# Designing a minibinder against HopAJ1

The target is the type III helper protein HopAJ1, from Gammaproteobacteria.

Target sequence: MDTAQPEFTTAIWDYLSERLTPKNTQQGQELLQKEPVLNEVERHYGVNAKIIAAIWCIESGYGKDIGSRDVIRSLATLAYKGRRMNYGATQLMAALHILQNKDIARAQLIGSWAGAMGQTQFIPTTYLDYAVDFNHDNRRDVWSSRADALASTASYLKRSA

Starting binder: DRARARFRRAAFVALFAFRLDKNASPEHRARAQEIFERNEKYFDDLLKSGKISKEEFAEKMIEVFAELNKFGDFFDEIDLQIIYAYFQFLPP

Every structure and outcome here is a computed prediction, not a laboratory measurement.

## The binder's first two helices

Step 1. Is a binder with R8->V, L20->F and F36->M predicted to out-bind the reference, meaning the best design so far?

Result: No, it falls short. Binder V8 still touches target I12 and Y15 but lacks arginine's hydrogen bond to the T10 backbone. Binder F20 trades target Q29 for A53 and A54, and binder M36 meets target W13. The lost bond may matter, but no replacement is tested alone.

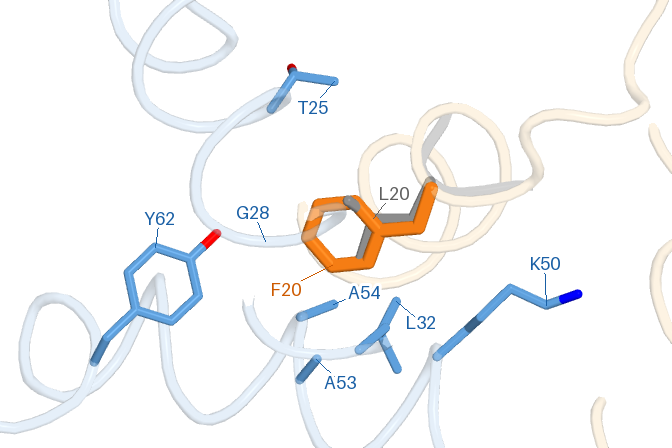
Binder L20->F near target T25, L32, K50, A53 and A54, with the old side chain gray, the new one orange and target residues blue. Throughout, dashed lines are the polar contacts of just the one model drawn; only those that persist from model to model count as bonds in the text.

Step 2. Do R9->M, L15->I and E37->Y improve predicted binding?

Result: No, they are roughly neutral. Binder position 9 exchanges a salt bridge with target E59 for packing against I58. Binder I15 keeps target L20 but loses L16, while binder Y37 rests against target W13. New nonpolar contact may offset the losses. The starting design remains the reference.

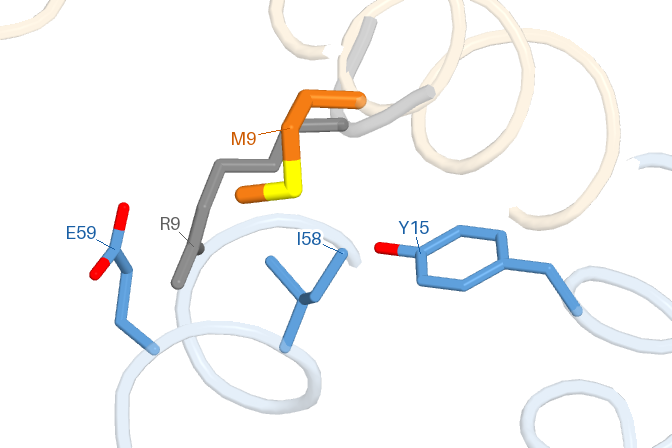
Binder R9->M beside target Y15, I58 and E59.

Step 3. Are A5->D, Q33->E and E40->S together predicted to be beneficial, detrimental or neutral?

Result: Beneficial, by a large margin. Binder D5 gains contact with target F8, and binder E33 stays against target W13. Binder S40 gives up a hydrogen bond to the target's I12 backbone but touches both I12 and W13. Binder L15 and D44 also reach target W13 and A11, respectively. A smaller residue at 40 may let helix 2 settle closer, though the credit belongs to the set. All three replacements enter the reference.

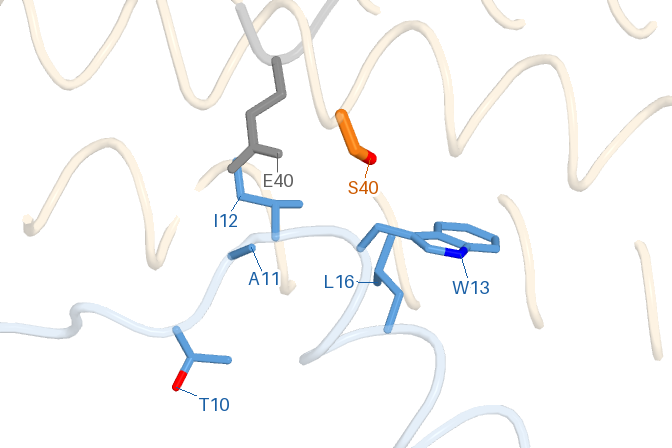
Binder E40->S beside target A11, I12 and W13.

## Helix 1 and its partners in helices 2 and 4

Step 4. Should the variant with L20->H and F89->N be considered a predicted downgrade?

Result: Yes, a downgrade. Binder H20 hydrogen-bonds to the backbone of target T25 and Q29, but brings a polar ring against L32. In helix 4, binder N89 has a backbone hydrogen bond to target Y156 but loses phenylalanine's packing with F122, T126 and Y156. The polar contacts apparently do not repay the lost hydrophobic surface.

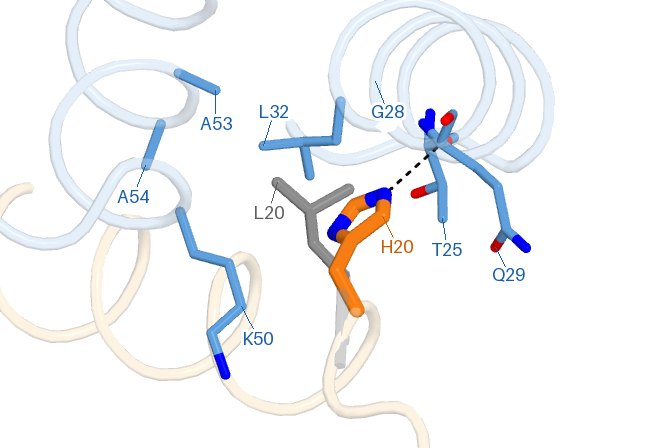
Binder L20->H among target T25, Q29, L32 and K50.

Step 5. Can the variant with V13->W, R19->Y and L20->E out-bind the reference in the prediction?

Result: No, it falls far short, with no reliable placement on the target. In the reference, binder V13 sits against target A54 and I55, binder R19 hydrogen-bonds to the target's L20 backbone, and binder L20 touches target L32. Tryptophan may crowd the first site, and glutamate may bury a charge at the last.

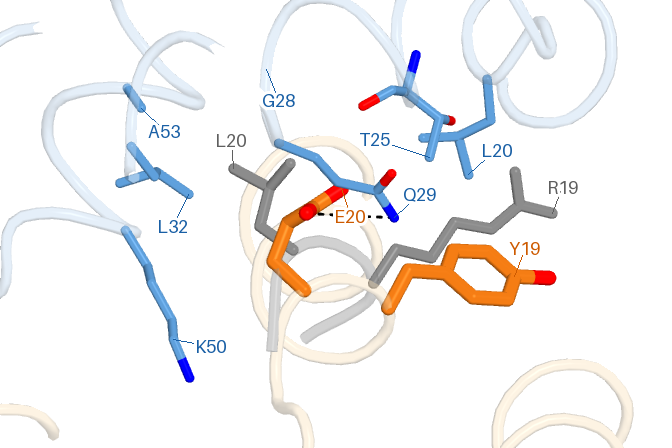
Binder L20->E and R19->Y near target L20, T25, L32 and K50.

Step 6. Is binding expected to improve with F16->Y, Y86->F and F89->L?

Result: No, it is about the same. Binder Y16 adds hydrogen bonds to target Y62 and the backbone of N24 and G28. Binder F86, lacking a hydroxyl, loses its bond to target E59 but touches L157. Binder L89 keeps target Y156 and trades F122 and T126 for S160. Gains and losses may cancel, and the reference stands.

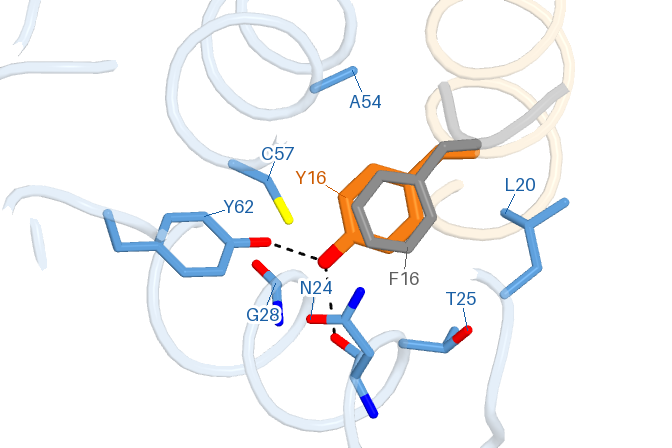
Binder F16->Y beside target N24, G28, C57 and Y62.

Step 7. Which label fits the predicted effect of R9->S with A11->R: beneficial, detrimental or neutral?

Result: Detrimental, and strongly so: the binder has no convincing docked position. Serine at 9 cannot form the salt bridge to target E59, and a long, charged arginine replaces the alanine that lay against target L16. Step 2 tolerates losing that bridge, so the likelier causes are crowding at 11 or serine's inability to pack as methionine does.

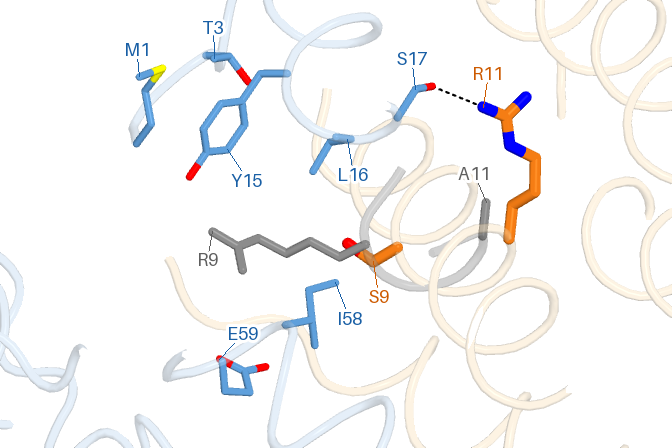
Binder R9->S and A11->R near target Y15, L16, I58 and E59.

Step 8. Do F16->H, F36->Y and D44->V amount to a downgrade in predicted binding?

Result: Yes, a large one, and the modelled complex is too uncertain to supply new contacts. Binder F16 lay against target L20, A54 and C57, a largely nonpolar patch that may suit histidine poorly. Valine cannot reproduce binder D44's side-chain hydrogen bond to the target's I12 backbone. Binder F36 only grazed target W13.

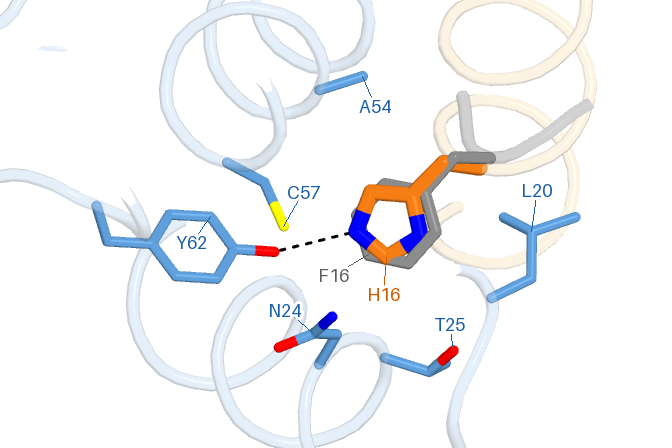
Binder F16->H near target L20, A54, C57 and Y62.

Step 9. Can a design carrying V13->M, F43->V and I78->Q beat the reference's predicted binding?

Result: No, it falls well short. Binder M13 keeps target I55 but shifts from A54 to I51. Binder V43 touches target I12, and binder Q78 hydrogen-bonds to the target's G46 backbone. Methionine may fit valine's site poorly, but these contacts do not explain so large a drop.

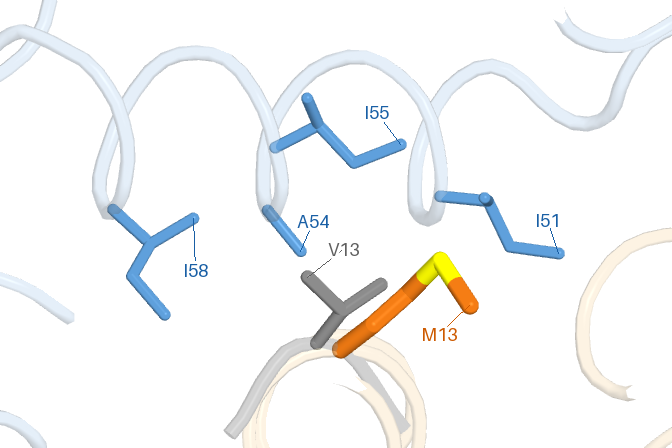
Binder V13->M beside target I51, A54 and I55.

## The hydrophobic face and its edges

Step 10. Do F16->L and I82->M improve modelled binding?

Result: Yes. Binder L16 loses target N24 but keeps L20, T25, A54 and C57, so this site does not need a ring. In helix 4, binder M82 retains target V47, I51 and L157 and extends to K158 and A161. Its longer, flexible chain plausibly covers that surface better, though either replacement could supply the gain. Both join the reference.

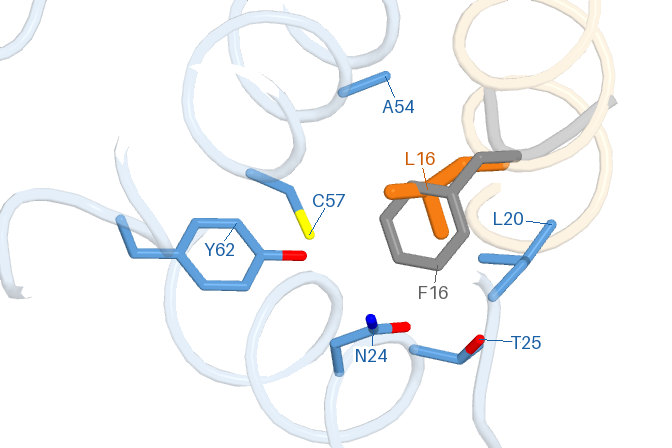
Binder F16->L near target L20, T25, A54 and C57.

Step 11. How does the prediction class R8->T, D44->R and F89->Y: beneficial, detrimental or neutral?

Result: Detrimental, by a wide margin. Binder T8 keeps target Y15 but loses I12. Binder R44 moves to target T9, giving up A11, I12 and the backbone hydrogen bond. Binder Y89 keeps target Y156 but loses F122. With binder S40 also leaving target I12, a loosened hold on that residue is a plausible cause.

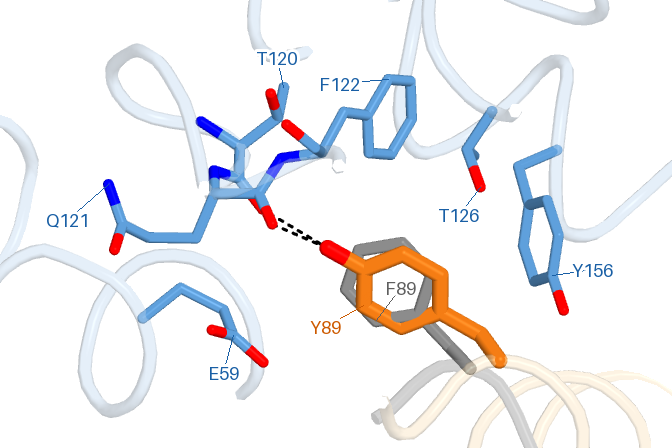
Binder F89->Y near target F122, T126 and Y156.

Step 12. Is the variant with F12->H, E37->H and L47->D a predicted downgrade?

Result: No, essentially a lateral move, so the reference stays. Binder H12 keeps target L20 but trades L16, R19, C57 and I58 for W13 and S17. Binder H37 loses target W13, and binder D47 makes no lasting contact where leucine only brushed target I12. Despite its broad reach, binder F12 appears dispensable.

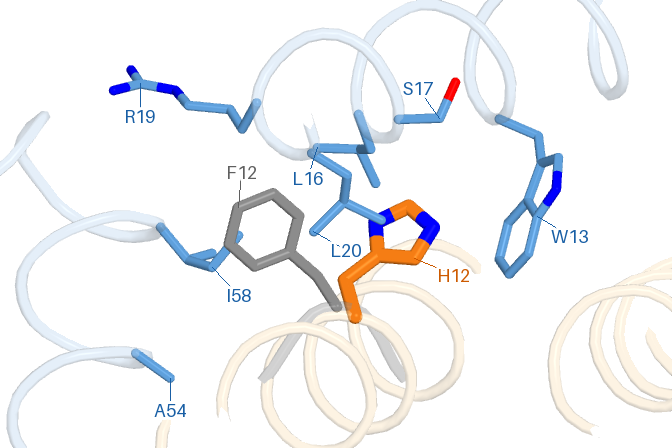
Binder F12->H near target W13, S17, L20 and I58.

Step 13. Is the variant with V13->I and A17->S expected to out-bind the reference?

Result: No, it falls short. Binder I13 adds target I58 to A54 and I55. Binder S17 hydrogen-bonds to the target's K50 backbone but loses I51, while binder D21 gains a salt bridge with target K50. The added contacts leave the decline unexplained, though this closely packed stretch may resent extra bulk or polarity.

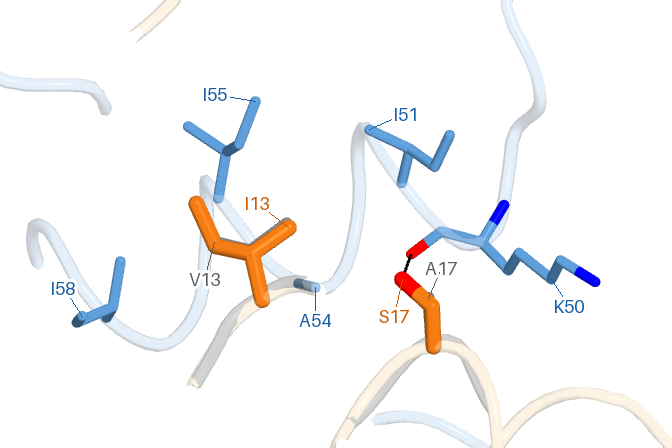
Binder V13->I and A17->S beside target K50, I51, A54, I55 and I58.

Step 14. Do F12->G, L20->F and P92->Q strengthen predicted binding?

Result: Yes. Binder G12 gives up nearly all of phenylalanine's packing, and binder Q92 loses contact with target R84 and Y87. Binder F20 keeps leucine's partners and adds target A53 and A54, while binder D21, F74 and F75 engage target K50. Since L20->F also appears in the weaker design of step 1, any benefit it brings seems to depend on the accompanying residues. Removing bulk at 12 might let helix 1 seat differently. All three replacements are carried forward.

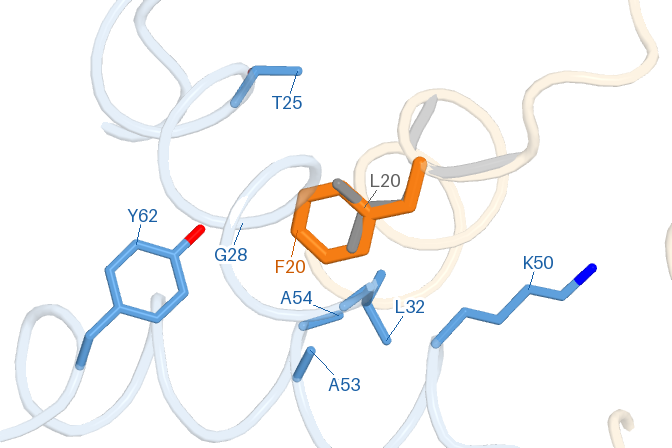
Binder L20->F among target T25, L32, K50, A53 and A54.

Step 15. Choose one label for the predicted effect of S40->K, M82->I and I83->L: beneficial, detrimental or neutral.

Result: Detrimental, and heavily so. Binder K40 keeps target W13 but loses I12. Binder I82 keeps target V47 and L157 but loses I51 and K158, while binder L83 stays against target I51. This fits a preference for a small residue at 40 and methionine at 82, without isolating either.

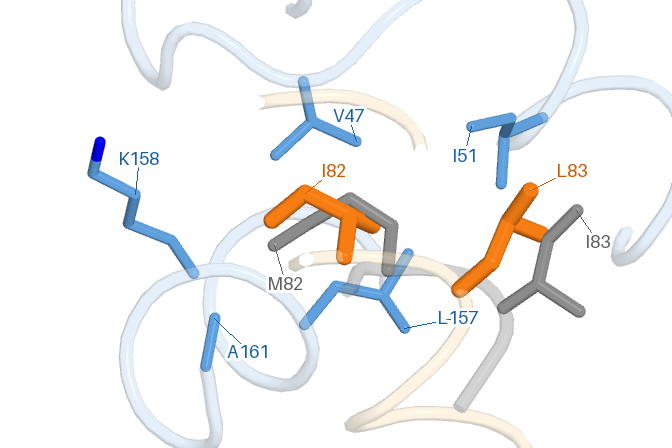
Binder M82->I and I83->L near target V47, I51, L157 and K158.

## The whole interface

The best design comes from step 14 and is predicted to bind far better than the start, with a confidently modelled interface. It carries A5->D, F12->G, F16->L, L20->F, Q33->E, E40->S, I82->M and P92->Q.

Final binder: DRARDRFRRAAGVALLAFRFDKNASPEHRARAEEIFERNSKYFDDLLKSGKISKEEFAEKMIEVFAELNKFGDFFDEIDLQMIYAYFQFLPQ

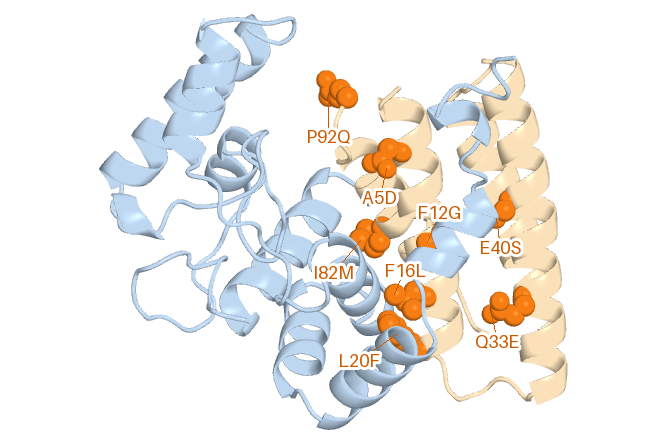
The final complex, with the target pale blue, the binder pale orange and side chains that differ from the start as orange spheres.

Because replacements come in groups, these preferences are inferences. The predictions favor a nonpolar face on binder helix 1: compact V13 and A17 against target I51, A54 and I55, leucine at 16 against target L20 and C57, and leucine or phenylalanine at 20 against target L32. Binder position 12 needs no large side chain.

Around target I12 and W13, they favor binder R8, a small S40, and D44 bonding to the target backbone. In helix 4, they favor M82 across target V47, I51 and L157, and F89 against target F122 and Y156, with leucine tolerated there. Binder R9 and D21 supply salt bridges to target E59 and K50, although the first seems exchangeable for packing.

The predictions discourage larger residues at binder 11 and 13, histidine at 16, polar or charged residues at 20, long charged chains at 40, and replacing R8 or D44. Added hydrogen bonds alone are no guarantee of better predicted binding.